# Fitting a nanobody to the transcription factor WhiB

This site on WhiB, a transcription factor from Streptosporangiaceae, mixes nonpolar side chains with charged ones across helices, strands and loops. A binder has to cover the greasy patches while finding partners for the polar groups it shields from water.

Target sequence, possibly one domain of the protein: MTGLPPCPGTHLPPAKPGAEELRWIPDHGRSDRVRVLAHTCTLCRVVSYELCSAGGLHFIRRIERTRSDAVMVRETERLPAARMEPIWARLLKGNAR

Starting nanobody: QVQLVESGGGLVQPGGSLRLSCAASGRGFSDYWMNWVRQPPGKGLEWVSGINYEGNFTVYADSVEGRFTIIRDNDKKMVYLQMTSLKTEDTAVYYCAKDGLYDRRGGGFSGSEGQGTQVTVSS

Predicted starting complex, target first:
């Protein structure tokens, strides 16, 4: 305990003025083989994000844990890596939400 | 489990340059984004930079953009952080990390194997 850093995960900054509003689609419930390529902190925040790959496409998952143990999952559309990686970068820097 | 070892830190004056190295071992290095994070004295970890699995897309925290460059070499399982125009606020222990530095066990690093590498920027 002593000597450990505070929360170790990547924390998103607050969204900046003019941040892009991403289109979040309800989780369709498909049983895909999904690989998580990158993610934000899941420890300190009720909302975390994952950069995912499935079927050769990339997408971002937004995972929100409510107080009642329910988990709400939303996803962006699925796009080629070259299209989604800049979106992930904007999210990380507070330029999207 | 991926093991990561940082090196290349040191004492430099403001405006100086330094190159950090991260040697990885284990499987799957080229399957994930890699990151640098840092812990300033008495503060929590902050993310510095990330690079995608191929090494052809990079992202930087605003505070270091234009001054730091992240590079990876998947054949050698290495990640580098080239730092220039260093400032006193860059003083920190620097860690490399898989997946954006994520740990569910009491706030430590995932795979908390590296001791990091100290960078001190002081007049």
């Amino acid at each position: 305990m002593t000597g450990l850093p505070p929360c170790p995960g990547t924390h998103l900054p607050p969204a900046k003025p003019g941040a892009e509003e991403l289109r979040w689609i309800p989780d369709h419930g498909r049983s895909d083989r999904v690989r998580v390529l990158a993610h934000t902190c899941t420890l300190c925040r009720v909302v975390s994000y994952e950069l995912c790959s499935a079927g050769g496409l990339h997408f971002i998952r937004r995972i929100e844990r409510t107080r009642s143990d329910a988990v709400m999952v939303r996803e962006t559309e699925r796009l080629p890596a070259a299209r989604m990686e800049p979106i992930w970068a904007r999210l990380l820097k507070g330029n999207a939400r | 489990q991926v093991q990561l070892v940082e090196s290349g830190g040191g004492l430099v004056q403001p405006g100086g340059s330094l190159r950090l190295s991260c040697a990885a071992s284990g499987r799957g290095f080229s399957d994930y984004w890699m990151n640098w994070v840092r812990q300033p004295p008495g503060k929590g970890l902050e993310w510095v930079s990330g690079i995608n699995y191929e090494g052809n897309f990079t992202v930087y925290a605003d505070s270091v953009e234009g001054r730091f460059t992240i590079i990876r070499d998947n054949d050698k399982k290495m990640v580098y952080l080239q730092m220039t125009s260093l400032k006193t606020e860059d003083t920190a222990v620097y860690y490399c990390a898989k997946d954006g530095l994520y740990d569910r066990r009491g706030g430590g690093f995932s795979g908390s194997e590296g001791q990091g590498t100290q960078v001190t920027v002081s007049s």

Every structure and binding effect here is computed, not measured. Each round is compared with the reference, the best design so far, which changes only when a variant outranks it. Numbering is sequential along each chain and follows no antibody scheme. Residues belong to the binder unless marked as the target's.

## Round 1

Problem: Should I expect leucine in place of Phe57, with arginine in place of Tyr102, to boost binding?

Solution: No, expect a decline. In the reference, Phe57 in CDR2 rests on the target's helix at Glu85, Pro86 and Ala89, while Tyr102 in CDR3 meets target His39 and hydrogen-bonds to target Thr42. Losing either ring could matter, but the variant cannot be placed reliably.

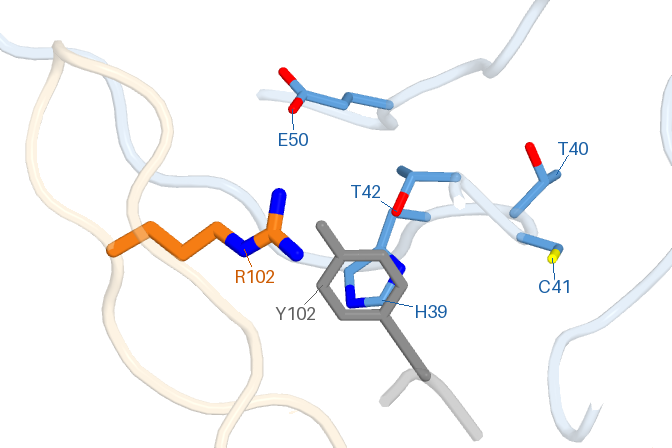
Arginine (orange) in place of Tyr102 (gray), overlaid on the reference pose near target His39 and Thr42 (blue). Dashes in these pictures mark polar contacts in a single prediction; the discussion ignores those that don't recur across predictions.

## Round 2

Problem: Does tyrosine in place of Phe57, with glutamate in place of Leu101, weaken the interaction?

Solution: Yes, it greatly weakens the predicted interaction. No dependable pose emerges. The added hydroxyl may crowd the target's helix, or a charge may be unwelcome where Leu101 grazes target Pro8 and Thr10.

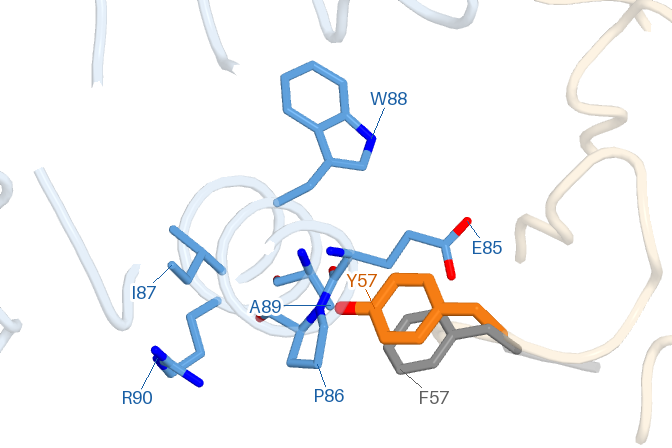
Tyrosine in place of Phe57, overlaid on the reference pose beside target Glu85, Pro86 and Ala89.

## Round 3

Problem: Does the variant with isoleucine in place of Trp33 and threonine in place of Tyr53 lose affinity?

Solution: Yes, predicted affinity falls sharply. Trp33 in CDR1 lies against target Ala38, Leu51, Glu85 and Trp88, with a backbone hydrogen bond to target Leu37. Tyr53 meets target His58. The smaller, branched replacements probably cannot fill this space, though their placement is uncertain.

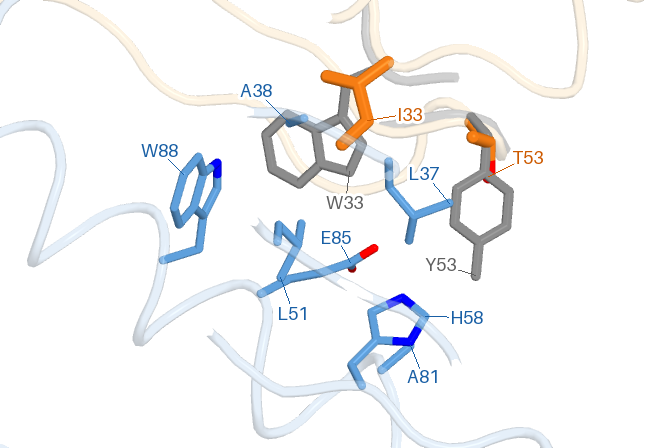
Isoleucine and threonine in place of Trp33 and Tyr53, overlaid on the reference pose near target Leu51, His58 and Trp88.

## Round 4

Problem: Should I expect isoleucine in place of Tyr32, with phenylalanine in place of Gly107, to boost binding?

Solution: No, expect little change. Both original residues only skim the target, and neither replacement grips it. The binder shifts, trading Tyr53's contact with target His58 for one between Asp99 and target Ala38.

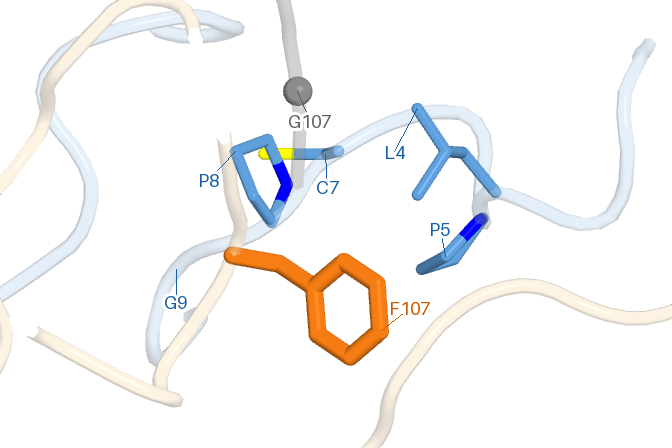
Phenylalanine in place of Gly107 near target Cys7 and Pro8, with the reference overlaid on the new pose.

## Round 5

Problem: Does tyrosine in place of both Asp103 and Gly108 weaken the interaction?

Solution: No, the modelled interaction is essentially unaffected. In a shifted pose, Tyr103 reaches target His39 while Tyr102 leaves it, so one ring may simply substitute for another. Tyr108 only brushes target Leu43.

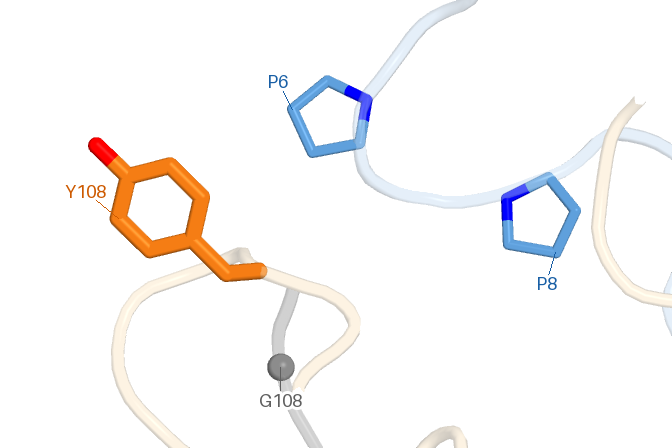
Tyrosine in place of Gly108, near target Pro6 and Pro8.

## Round 6

Problem: Does the variant with threonine in place of Asp99 and phenylalanine in place of Gly108 lose affinity?

Solution: No, predicted affinity is preserved. Thr99 keeps a backbone hydrogen bond to target His39 and adds packing there and at target Ala38. Phe108 covers target Cys7, Pro8 and Leu43. Tyr102 loses target His39, but the contacts do not clearly explain the lack of gain.

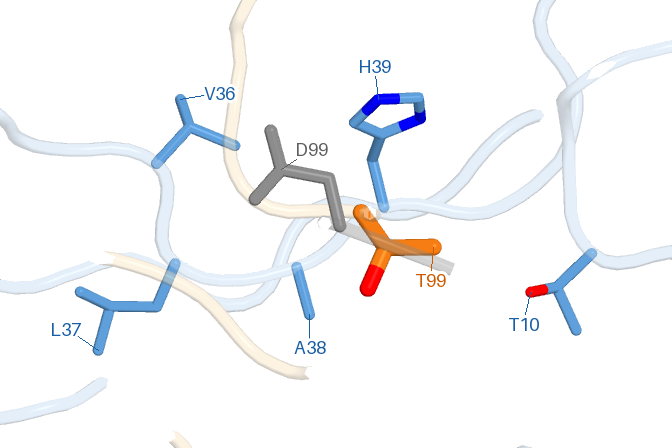
Threonine in place of Asp99, beside target Ala38 and His39.

## Round 7

Problem: Should I expect tyrosine in place of Phe57, with arginine in place of Tyr102, to boost binding?

Solution: No, expect a steep decline. The variant has no trustworthy pose. It differs from the milder loss in round 1 only at position 57, suggesting that the target's helix tolerates a longer, polar-tipped ring less well than leucine.

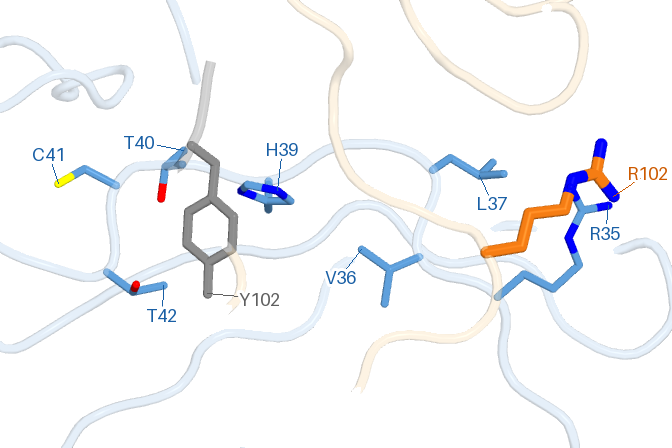
Arginine in place of Tyr102, overlaid on the reference pose near target His39 and Thr42.

## Round 8

Problem: Does tyrosine in place of Gly100, with leucine in place of Tyr102, weaken the interaction?

Solution: No, the computed interaction is about the same. Leu102 gives up the contacts with target His39 and Thr42. As the binder shifts, Tyr100 settles on target Thr40 and Asp99 gains a hydrogen bond to target His39, perhaps compensating.

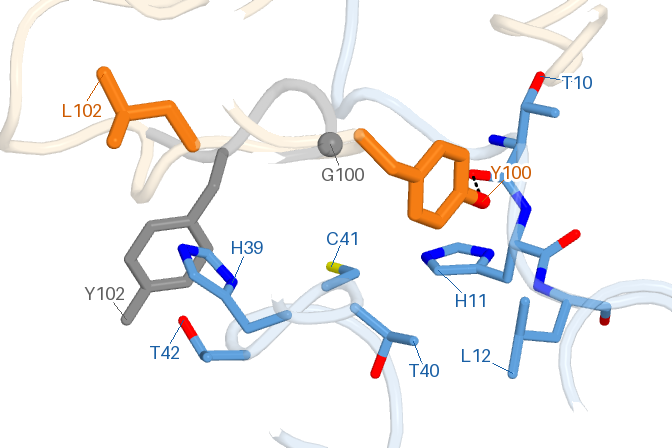
Tyrosine and leucine in place of Gly100 and Tyr102, near target His39, Thr40 and Thr42.

## Round 9

Problem: Does the variant with arginine in place of Tyr32 and leucine in place of Trp33 lose affinity?

Solution: Yes, much predicted affinity is lost. The new contacts are uncertain, but position 32 accepts isoleucine in round 4, so suspicion falls on position 33. Leucine is nonpolar, yet lacks the broad face that tryptophan offers target Leu51 and Trp88.

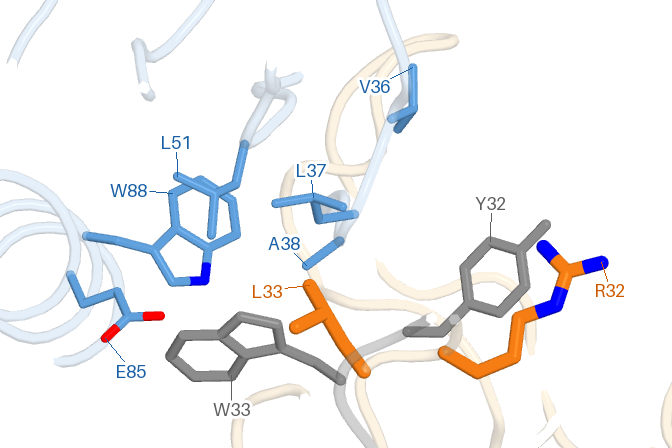
Arginine and leucine in place of Tyr32 and Trp33, overlaid on the reference pose near target Leu37, Leu51 and Trp88.

## Round 10

Problem: Should I expect aspartate in place of Tyr102, with phenylalanine in place of Gly107, to boost binding?

Solution: No, expect no real change. Neither new residue holds a contact in the shifted pose, though Asp99 gains target Ala38. Together with round 8, this suggests that Tyr102's hydrogen bond to target Thr42 is dispensable.

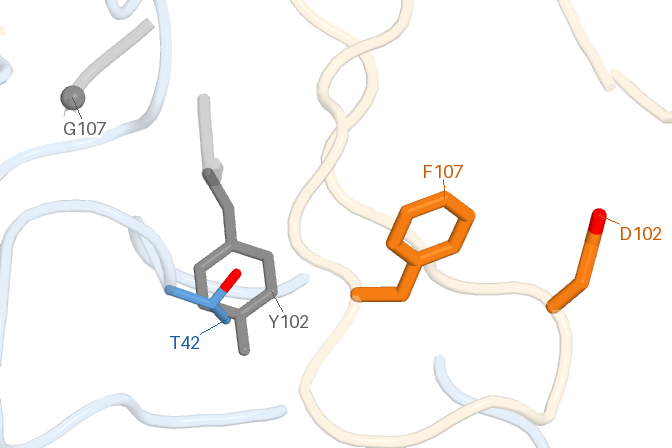
Aspartate and phenylalanine in place of Tyr102 and Gly107, with target Thr42 and the reference overlaid on the new pose.

## Round 11

Problem: Does tyrosine in place of Trp33, with valine in place of Asp103, weaken the interaction?

Solution: Yes, it weakens the predicted interaction. Asp103 has no lasting target contact, making the loss of Trp33 the likelier cause. The decline is milder than in the variants with isoleucine or leucine there, so a single ring may partly substitute, although the pose is unresolved.

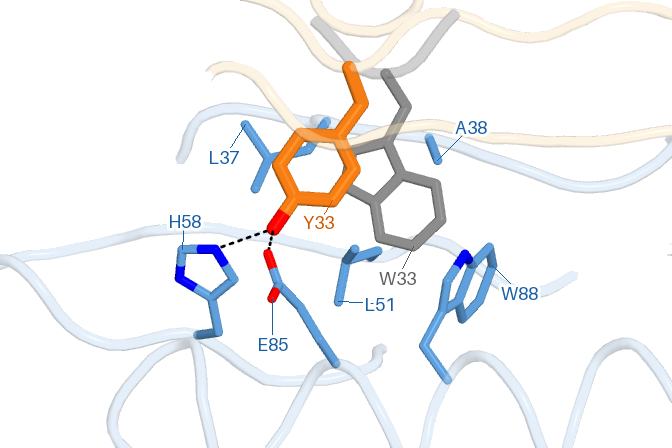
Tyrosine in place of Trp33, near target Leu51, Glu85 and Trp88.

## Round 12

Problem: Does the variant with glutamine in place of Tyr53 and serine in place of Gly108 lose affinity?

Solution: No, it gains predicted affinity and becomes the reference. Position 53 in CDR2 switches from target His58 to target Leu37, which flexible glutamine may reach more easily. Ser108 makes no stable contact, and Asp99 loses its backbone hydrogen bond to target His39. These changes do not fully explain the gain.

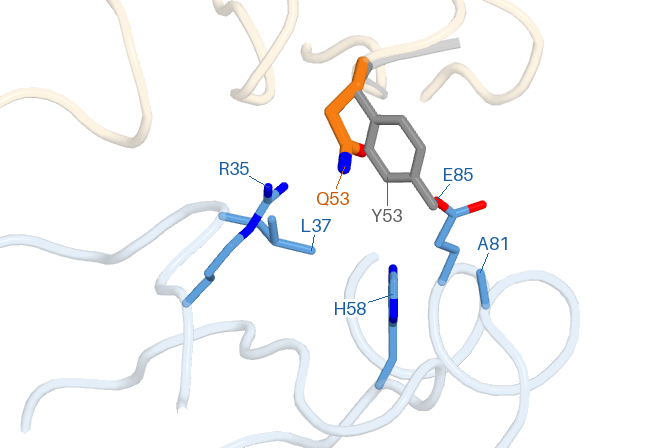
Glutamine in place of Tyr53, near target Leu37 and His58.

## Round 13

Problem: Should I expect glycine in place of Leu101, with tyrosine in place of Arg104, to boost binding?

Solution: Yes, a boost is predicted, and both mutations join the reference. The pose shifts, and Gly101 pairs backbones with target Val36, whereas leucine only skimmed the surface. Position 104 leaves target Pro8 to lie against target Glu50, Arg61, Ile63, Val71 and Val73, with a backbone hydrogen bond to that glutamate. Trp33 also gains packing on target Leu37. Glycine's flexibility may let CDR3 bring the ring onto this partly nonpolar strand surface, but neither mutation is tested alone.

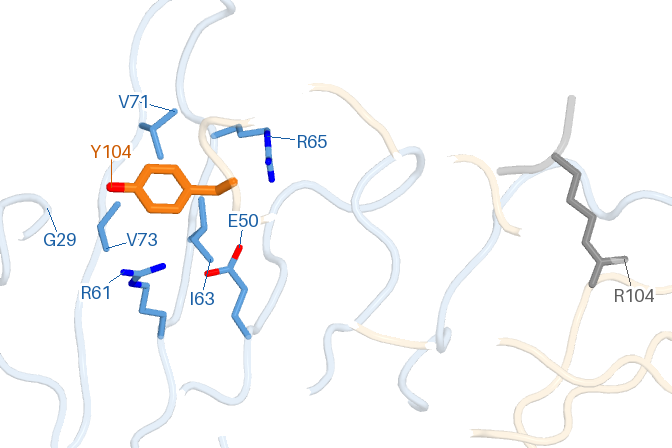
Tyrosine in place of Arg104 near target Glu50, Ile63 and Val71, with the reference overlaid on the new pose.

## Round 14

Problem: Does threonine in place of both Asp31 and Ser110 weaken the interaction?

Solution: No, the predicted interaction is essentially unaffected. Position 31 loses its backbone hydrogen bond to target Arg35, position 110 still grazes target Pro8, and Leu45 and Tyr95 release target Pro5. These contacts apparently contribute little.

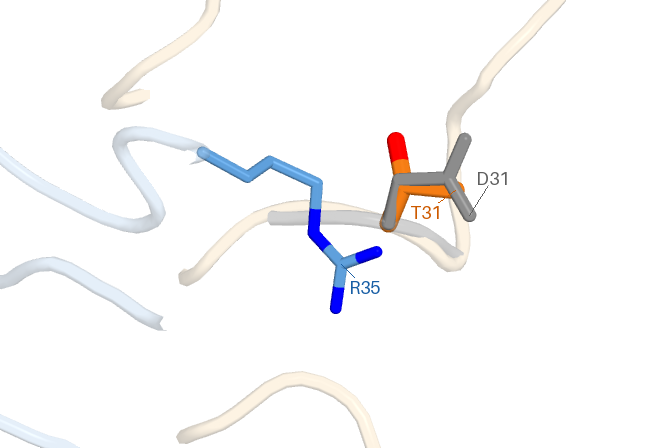
Threonine in place of Asp31, beside target Arg35.

## Round 15

Problem: Does the variant with histidine in place of Asp99 and tyrosine in place of Phe109 lose affinity?

Solution: No, it gains computed affinity, and both mutations are carried forward. Where Asp99 meets target Ala38, His99 lies against target Gly9 and His39, pairing backbones with the latter. Phe109 only brushes target Pro8, but Tyr109 contacts target His39, Thr42 and Glu50 and hydrogen-bonds to that glutamate. A hydroxyl suits a carboxylate, though either mutation could drive the gain. Asp31 and Tyr32 also close onto target Arg35.

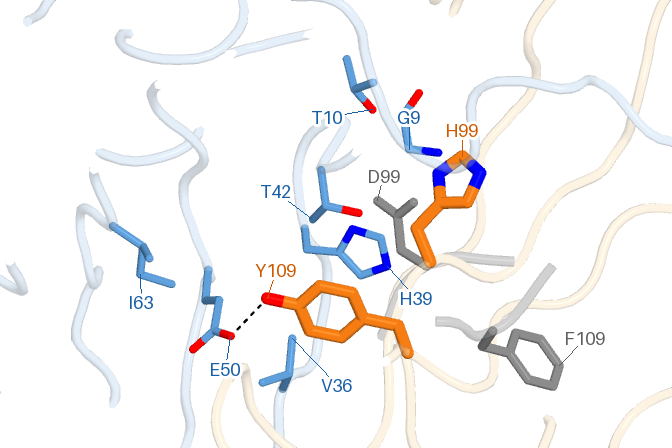
Histidine and tyrosine in place of Asp99 and Phe109, near target Gly9, His39 and Glu50.

## Round 16

Problem: Should I expect phenylalanine in place of Trp33, with tyrosine in place of Phe57, to boost binding?

Solution: No, expect a large decline. Both original rings touch the target's helix at Glu85, and the variant cannot be positioned with confidence. Size and shape appear to matter beyond being aromatic, though the two effects cannot be separated.

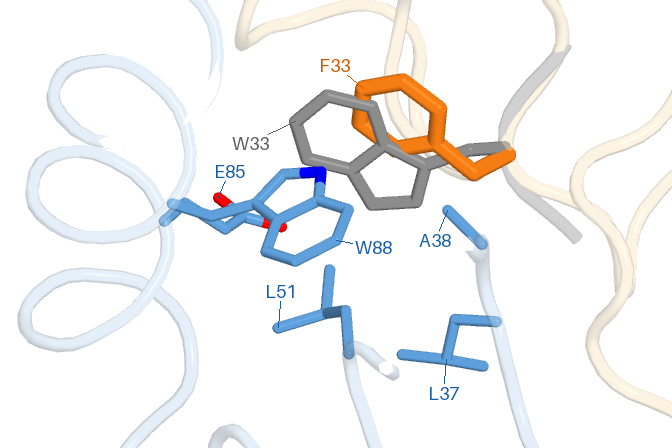
Phenylalanine in place of Trp33, overlaid on the reference pose near target Leu51 and Trp88.

## Round 17

Problem: Does alanine in place of Trp33, with valine in place of Tyr109, weaken the interaction?

Solution: Yes, it severely weakens the modelled interaction. No reliable pose remains. Alanine presumably leaves a gap beside target Leu51 and Trp88, while valine has no hydroxyl to offer target Glu50.

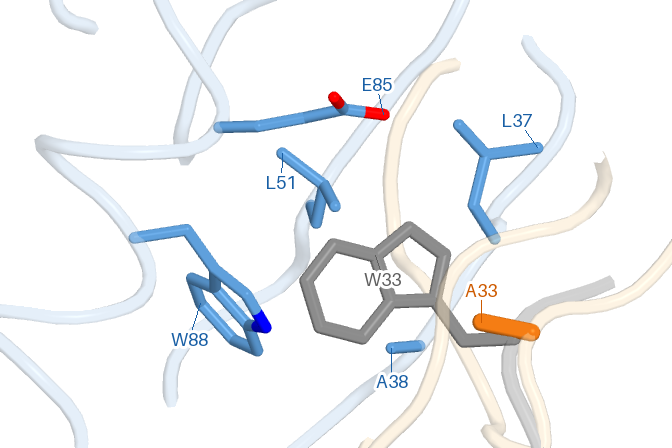
Alanine in place of Trp33, overlaid on the reference pose near target Ala38, Leu51 and Trp88.

## Round 18

Problem: Does the variant with histidine in place of both Tyr32 and Tyr104 lose affinity?

Solution: Yes, predicted affinity is lost. His32 keeps target Leu37, but it and Asp31 lose their packing on target Arg35. The smaller, more polar His104 only skims the strand surface that tyrosine covers, and Tyr109 loses target Thr42 and its hydrogen bond to target Glu50. Loosening at either site could be responsible.

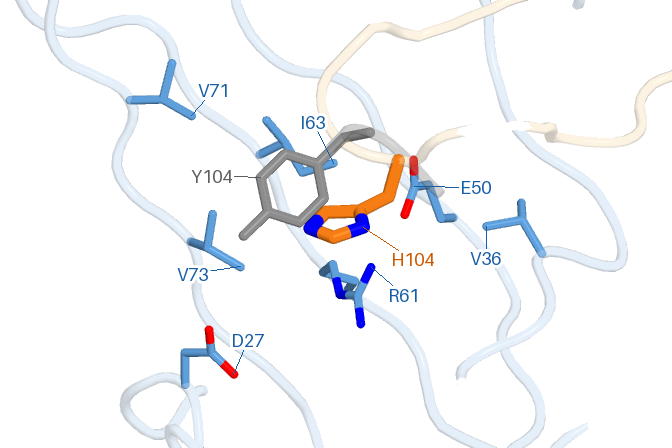
Histidine in place of Tyr104, near target Glu50, Arg61 and Ile63.

## What this target wants

The round 15 variant is the best overall, with far better predicted binding than the start. It carries Gln53, His99, Gly101, Tyr104, Ser108 and Tyr109.

Final sequence: QVQLVESGGGLVQPGGSLRLSCAASGRGFSDYWMNWVRQPPGKGLEWVSGINQEGNFTVYADSVEGRFTIIRDNDKKMVYLQMTSLKTEDTAVYYCAKHGGYDYRGGSYSGSEGQGTQVTVSS

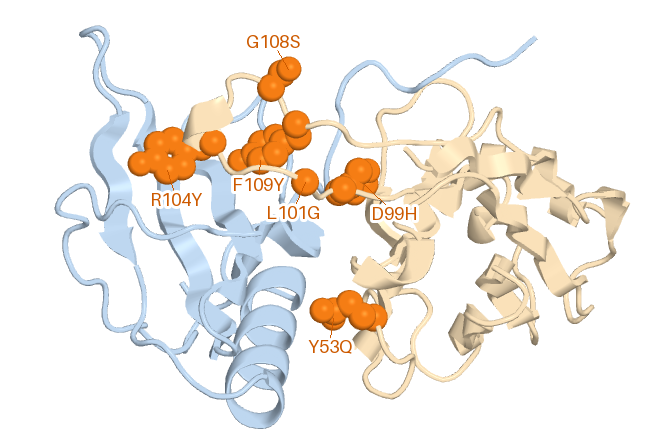
The final complex, with the target pale blue, the binder pale orange and the mutated side chains as orange spheres.

The predictions favor tryptophan at binder position 33, bridging the target's strands and helix, and phenylalanine at 57 against that helix. Every variant altering either ranks lower, although always with a second mutation. Asp62 and Glu65 form salt bridges to target Lys93, but their importance is untested.

Around CDR3, the predictions favor glycine at 101 with tyrosine at 104, and histidine at 99 with tyrosine at 109. Each pair combines backbone hydrogen bonding to a target strand with a ring near target Glu50. Glutamine at 53 with serine at 108 is also favored, for less clear reasons.

The predictions argue against shrinking Trp33, adding a hydroxyl to Phe57, or exchanging both Tyr32 and Tyr104 for histidine. Variants with extra aromatic bulk at 107 or 108 bring no computed benefit.